# Substitutions in a minibinder against a Bacillus sigma-70 region 2 protein

The target was an RNA polymerase sigma-70 region 2 domain-containing protein from Bacillus.

Target sequence: MIRVKDIEIVEGLRKQDMLALHTAIDRYGDLIYKVVHSVLDTAHSKVLVDECVDDILLIVWYNISSYDEKRGKFRNWLISVAKFKAIDYKRKSNKVYQLQEFQQKIYVEGKNVNLTKYEGILSVNIFWEF

Starting binder: MEYKFSPRTLKVLDRILREQPGINIGPGFKVDGKPISLEDKVEFWRRAVEGLKESPEADEEAIKRAEKILKKYEEAYRREKQ

The predicted pose of the binder on its target:
Amino acid sequence: MIRVKDIEIVEGLRKQDMLALHTAIDRYGDLIYKVVHSVLDTAHSKVLVDECVDDILLIVWYNISSYDEKRGKFRNWLISVAKFKAIDYKRKSNKVYQLQEFQQKIYVEGKNVNLTKYEGILSVNIFWEF
Amino acid sequence: MEYKFSPRTLKVLDRILREQPGINIGPGFKVDGKPISLEDKVEFWRRAVEGLKESPEADEEAIKRAEKILKKYEEAYRREKQ
């Protein structure tokens, strides 16, 4: 079996080659699933986890242009996208839990809450290196 | 190269085929700096079409687009073998 390099997958995705998407799913699908499951655990159905994973794969396909090799490795970008989307899913399906964590974080950290940089946290371009 | 299509892969493929009118069919994917062979492209799309047809949830438009893509690669491969 031929080993495909991450950069070759990225280049194929940029050219919208579905074989490159298939290769990314083969290599990183389990990683993406594990990341989503770790965020959505305990309170969320398998259906919701599967939907989140599917959305992440569509983000990879439609938004590969936001990945920049100079900012970090493709694997780390994928983890960031997966975490971001899973947190978004968790907020939508467990709004009370998210509000309580948000309120506790503000209370504990007081004057250093980064609410004005929410665009940066929700933008996968900024947080490659979790 | 043998392509295995999971239900998740087929679901994502179906959505992309239905929603993206300008899918690039060209030889964009490379391994070790060389384009994937036309034979591999044909095999990939044969397996994709087969998987979509076997899926009860696959959209008819997605199947037709996948078949059109397969036909283009089959024709290109046939010409290469002459």

Every structure and binding outcome here is a prediction from a modeled interface, not a measurement.

## Tyr3→Asn

Binder Tyr3, in the N-terminal loop, lay against target Leu19. The Asn form was predicted to grip the target far less tightly than the incumbent, the best design so far. It could not be placed reliably, perhaps because a small amide covers leucine poorly.

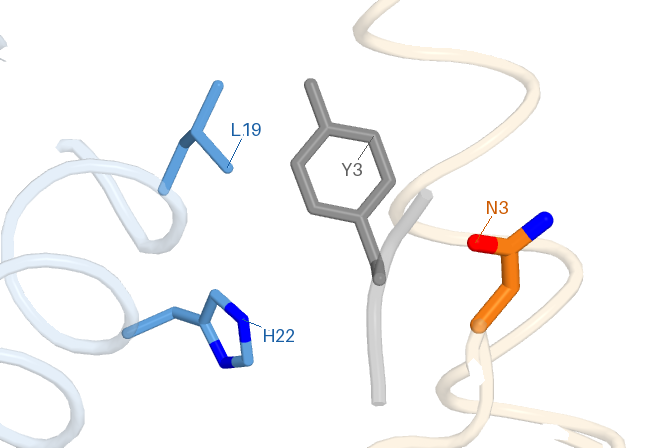
Tyr3→Asn beside target Leu19 and His22, with the old side chain gray, the new one orange and target residues blue. In every panel, a dashed line is a polar contact in that particular model; a bond that most other predictions lack is treated as absent in the text.

## Ile16→Val + Gly33→Pro

Ile16, in the binder's first helix, contacted target Met18, Leu58 and Trp61, while the loop backbone at Gly33 hydrogen-bonded to target Glu8. Predicted engagement waned sharply. No dependable pose emerged; either reduced hydrophobic bulk or proline's missing backbone NH could have been responsible.

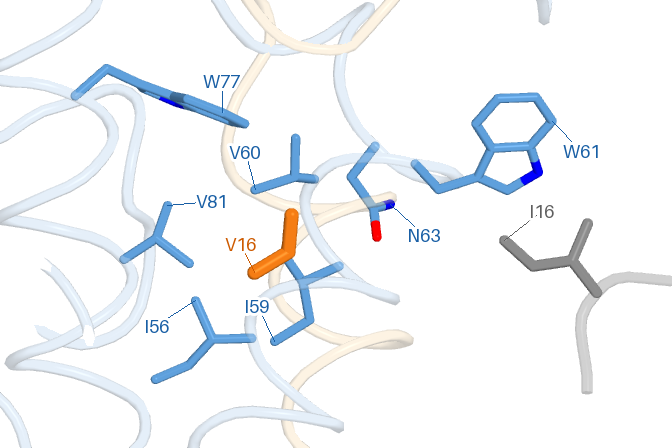
Ile16→Val overlaid on the incumbent's pose, with target Ile59, Val60 and Trp61.

## Arg8→Gln + Glu19→Arg

In the first helix, Arg8 formed salt bridges with target Asp50 and Asp54 and contacted Val53 and Leu57; binder Glu19 grazed target Tyr62. Against the incumbent, modeled binding was far inferior. The pose was uncertain. Losing the salt bridges was a plausible cause, though neither substitution was tested alone.

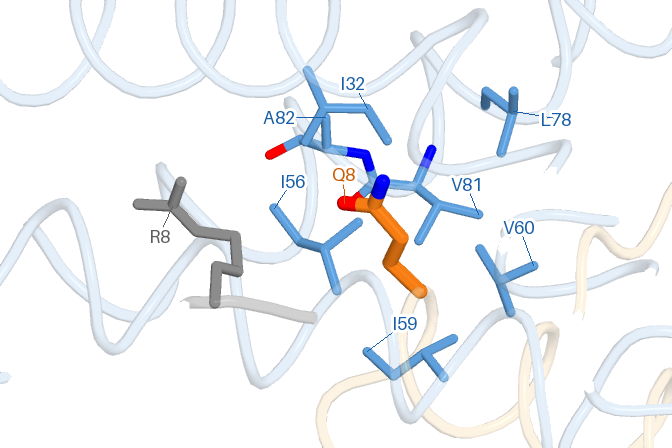
Arg8→Gln overlaid on the incumbent's pose, with target Ile32, Ile56 and Val60.

## Ile16→Met + Phe29→Leu

Ile16 sat on target Met18, Leu58 and Trp61. Binder loop residue Phe29 spanned target Val4, Glu8, Asp17, Leu19, Ala20 and Thr23. Predicted affinity was greatly reduced. With no credible complex to inspect, the loss could not be assigned to either reshaped side chain.

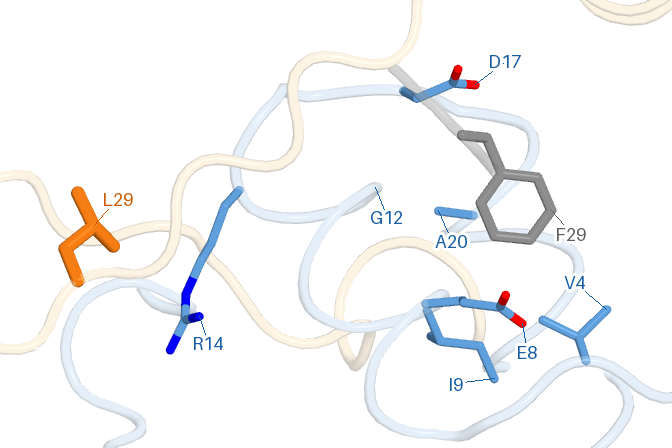
Phe29→Leu overlaid on the incumbent's pose, with target Val4, Glu8, Asp17 and Ala20.

## Lys41→Phe

Lys41, in the binder's second helix, formed a salt bridge with target Asp17. The affinity prediction went down. Phe41 rested against target Asp17 and Leu19, but nonpolar contact apparently could not replace the charge pairing.

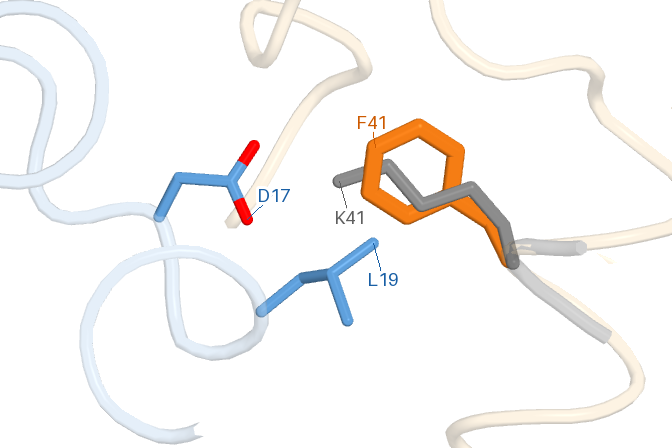
Lys41→Phe with target Asp17 and Leu19.

## Phe5→Pro

Phe5, in the binder's N-terminal loop, leaned on target His22. Given proline there, the binder was expected to bind far better, and this variant became the incumbent. Pro5 only brushed His22, but binder Thr9 exchanged its contact with target Ile25 for a hydrogen bond to His22. Binder Arg8 reached target Ile25, and Phe29 reached target Gly12. Removing the ring or stiffening the loop may have let the first helix seat better.

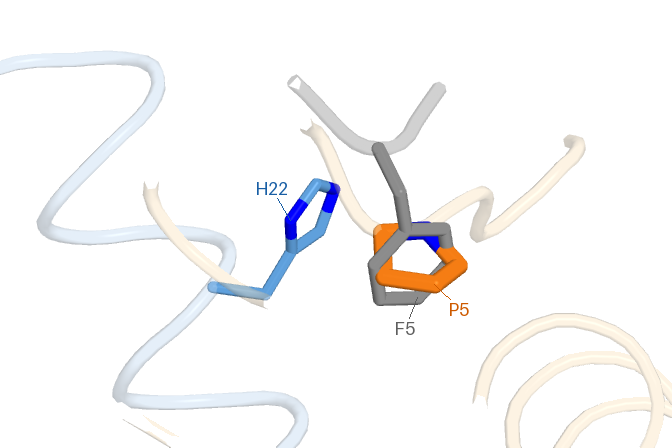
Phe5→Pro with target His22.

## Phe29→Leu

Binder Phe29 covered the target from Val4 and Glu8 to Ala20 and Thr23, and its backbone hydrogen-bonded to Asp17. The Leu form was predicted to grip about as tightly, and the incumbent stayed. Leu29 kept that bond and contacts with target Glu8, Leu19 and Ala20, suggesting that the ring's wider reach was dispensable. It also made Ile16→Met the likelier cause of the earlier paired loss, although the background had changed.

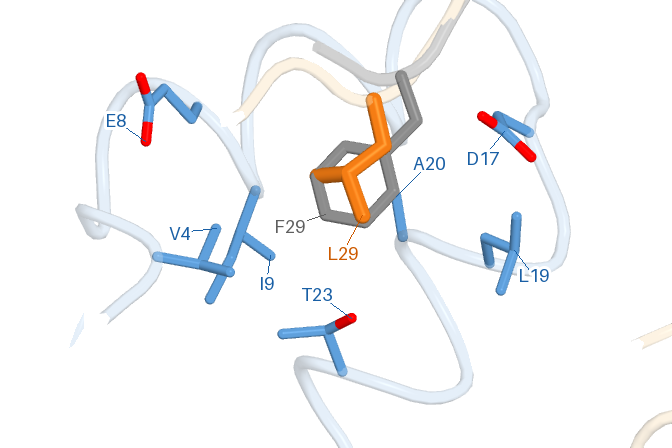
Phe29→Leu with target Val4, Glu8, Asp17, Leu19, Ala20 and Thr23.

## Ser6→Phe + Phe29→Leu

Binder loop residue Ser6 skimmed target His22 and Ile25, while Phe29 filled its broad site around target Ala20. Modeled engagement waned. Phe6 lay on target His22, and Leu29 no longer touched target Glu8. Since Leu29 alone had been neutral, the added ring was the probable cause, perhaps through crowding near His22.

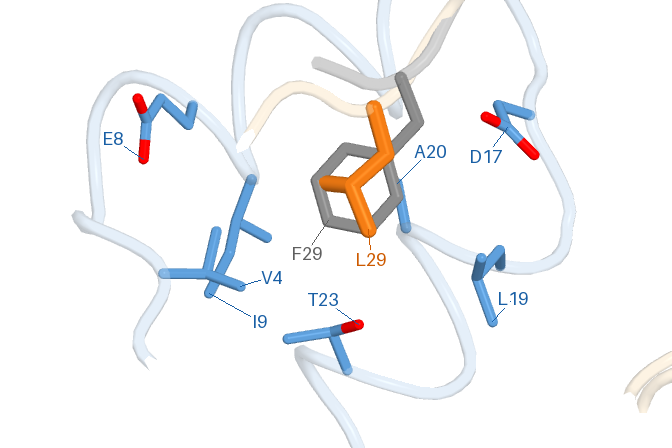
Phe29→Leu with target Glu8, Asp17, Leu19 and Ala20.

## Met1→Tyr + Val31→Ala

Binder Met1 made only glancing contact with the target's own Met1, and binder loop residue Val31 touched target Val4. Predicted binding was far inferior to the incumbent's. No reliable pose was obtained, leaving both the lost valine bulk and the new terminal ring as possible causes.

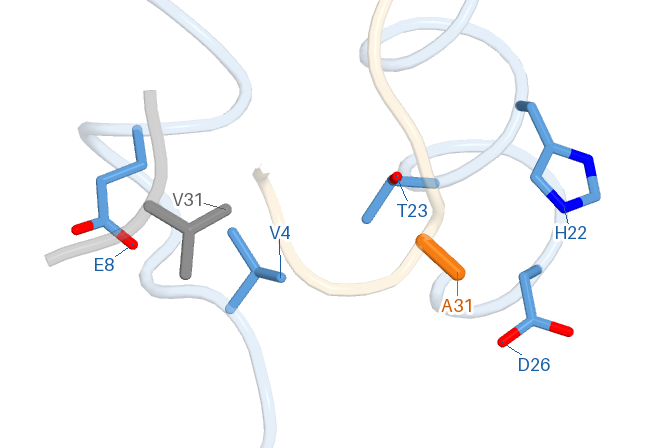
Val31→Ala overlaid on the incumbent's pose, with target Val4, Glu8 and Thr23.

## Ile36→Tyr

Ile36, in a binder loop, rested on target Leu19. Computed affinity was much reduced. Tyr36 still touched Leu19, but binder Phe44 lost contact with target Met18, suggesting that the larger ring disturbed neighboring packing.

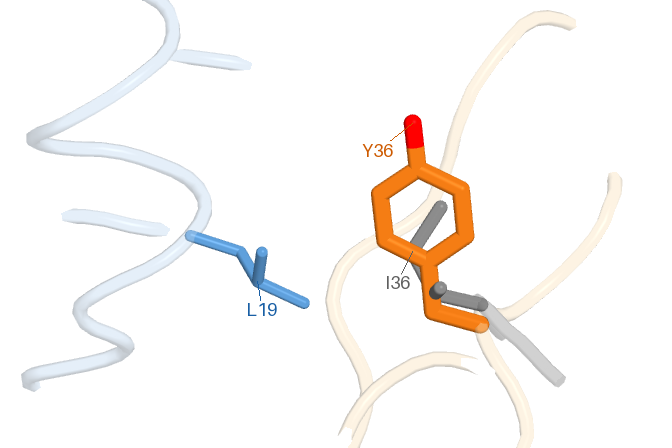
Ile36→Tyr with target Leu19.

## Arg15→Glu + Ile16→Thr

Binder Arg15 paired with target Asp55 and lay along Leu58; binder Ile16 contacted target Met18, Leu58 and Trp61. The affinity prediction fell steeply. The binder had no well-defined placement. An acid facing Asp55 and a hydroxyl in a hydrophobic patch were both plausible liabilities.

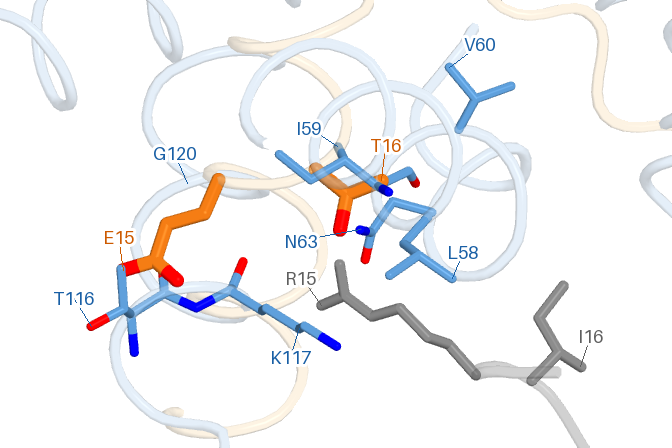
Arg15→Glu + Ile16→Thr overlaid on the incumbent's pose, with target Leu58, Ile59 and Val60.

## Thr9→Ser + Phe44→Leu

Binder Thr9 touched and hydrogen-bonded to target His22. Phe44, in the second helix, contacted target Met18, Leu19 and His22. With both substitutions, the binder was expected to bind far worse. Its pose was unresolved; serine preserves a hydroxyl, so loss of the aromatic ring seemed the likelier explanation.

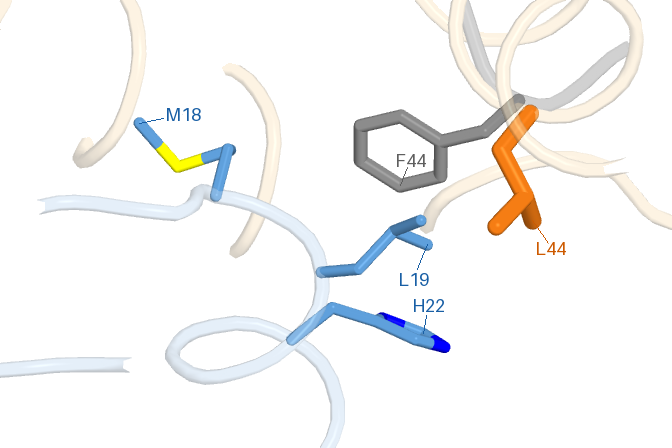
Phe44→Leu overlaid on the incumbent's pose, with target Met18, Leu19 and His22.

## Asn24→Pro + Lys41→Arg

Binder loop residue Asn24 hydrogen-bonded to the backbone of target Lys15, and Lys41 paired with target Asp17 while touching Leu19. This form was predicted to grip more tightly and became the incumbent, retaining Pro5. Pro24 lay against target Gln16, and Arg41 kept the salt bridge without the Leu19 contact. A stiffer loop or guanidinium pairing may have helped, but the contributions were not separated.

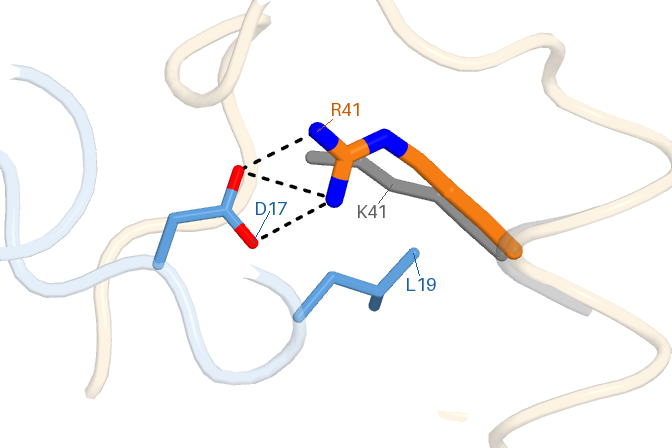
Lys41→Arg with target Asp17 and Leu19.

## Ile36→Val

Binder Ile36 contacted target Leu19. Predicted engagement persisted essentially unchanged, and the substitution was not kept. Val36 preserved the contact. Together with the tyrosine result, this suggested a site suited to compact aliphatic side chains.

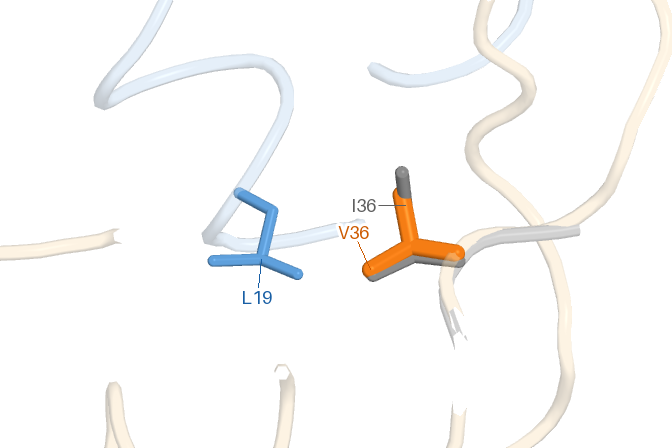
Ile36→Val with target Leu19.

## Asp32→Asn + Phe44→Ile

Binder loop residue Asp32 hydrogen-bonded through its backbone to target Glu8, despite their like charges. Binder Phe44 contacted target Leu19 and His22. Against the incumbent, modeled binding was far inferior. Asn32 kept the bond without the repulsion, but Ile44 made no lasting target contact. Binder Tyr3 shifted from target Leu19 to His22, Thr9 lost its hydrogen bond, and Trp45 left target Met18. This pointed to Phe44 as a support for the surrounding interface, without isolating it.

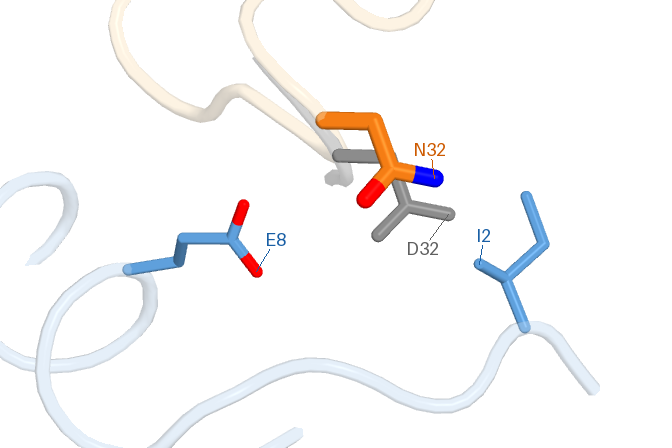
Asp32→Asn with target Ile2 and Glu8.

## Thr9→Ser + Phe29→Leu

Binder Thr9 engaged target His22 through packing and a hydrogen bond, while Phe29's site now included target Ile9. Predicted affinity was about unchanged, so the incumbent remained. Ser9 kept the hydrogen bond, and Leu29 held target Glu8, Asp17, Leu19 and Ala20. The hydroxyl appeared sufficient at position 9, further implicating Phe44→Leu in the earlier pair.

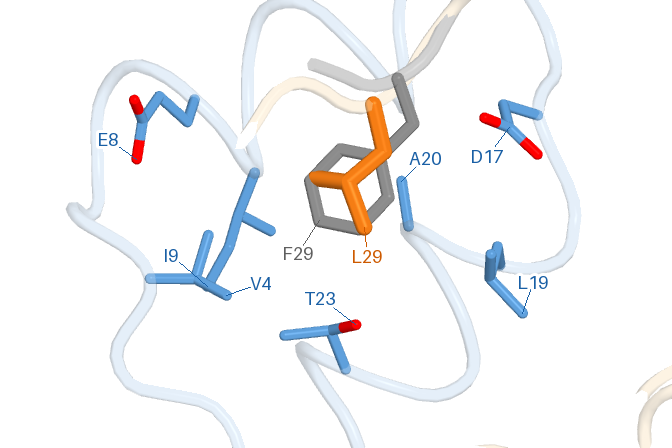
Phe29→Leu with target Glu8, Ile9, Asp17, Leu19 and Ala20.

## Phe29→Leu

In the Pro24 and Arg41 background, binder Phe29 reached target Val4, Ile9, Gly12 and Thr23 around its central contacts. The affinity prediction stayed about flat, and Phe29 was retained. Leu29 lost those outer contacts but kept the central ones, including the backbone bond to target Asp17, which again seemed enough.

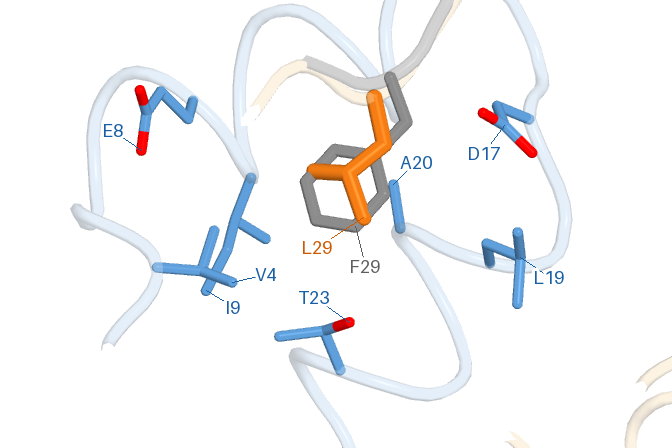
Phe29→Leu with target Val4, Ile9, Asp17, Leu19 and Thr23.

## Val12→Ile

Val12, in the binder's first helix, sat against target Leu57 and Leu58. Given isoleucine, the binder was expected to bind much as before, and the incumbent stood. Ile12 contacted target Ile25, Asp54 and Leu57 but not Leu58, apparently redistributing the packing without net benefit.

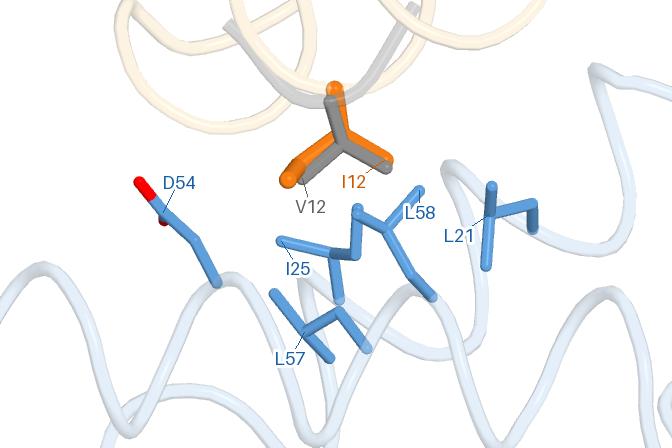
Val12→Ile with target Ile25, Asp54, Leu57 and Leu58.

## Gln20→Arg

Gln20, just beyond the binder's first helix, hydrogen-bonded to target Gln16 and Trp61. The Arg form was predicted to grip less tightly and was not adopted. Arg20 made neither bond and merely grazed Gln16, probably because the longer side chain lacks glutamine's hydrogen-bond acceptor.

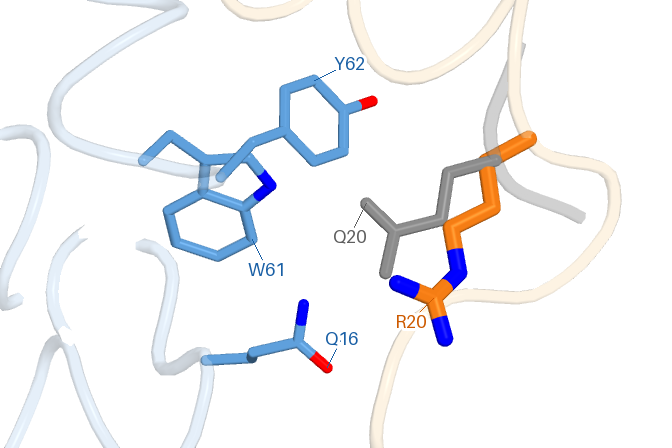
Gln20→Arg with target Gln16, Trp61 and Tyr62.

## The best design and what the predictions favored

The best design carried Phe5→Pro + Asn24→Pro + Lys41→Arg. Its interface was modeled with confidence, and it was predicted to bind far better than the starting binder.

Final binder: MEYKPSPRTLKVLDRILREQPGIPIGPGFKVDGKPISLEDRVEFWRRAVEGLKESPEADEEAIKRAEKILKKYEEAYRREKQ

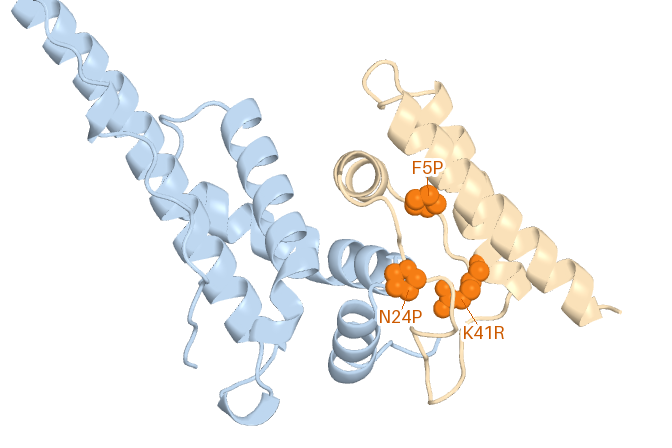
The final complex, with the target pale blue, the binder pale orange and side chains that differ from the start as orange spheres.

The predictions favored a first helix combining positive charge with hydrophobic packing. Binder Arg8, Lys11 and Arg15 faced target Asp50, Asp54 and Asp55, while binder Val12, Leu13 and Ile16 covered target Met18, Leu57, Leu58 and Trp61. Every variant altering Arg8, Arg15 or Ile16 fared much worse, though each carried a second substitution. Binder position 12 accepted valine or isoleucine, and position 20 favored glutamine's amide over arginine.

Around target Leu19 and His22, the models favored tyrosine at binder position 3, proline at 5, a hydroxyl at 9, a compact aliphatic residue at 36 and, on paired evidence, phenylalanine at 44. Near target Asp17, they favored phenylalanine or leucine at binder position 29 and a positive charge at 41, best as arginine combined with Pro24. They argued against aromatic rings at binder positions 5, 36, 41 and probably 6, and against giving up the salt bridges to the target's aspartates.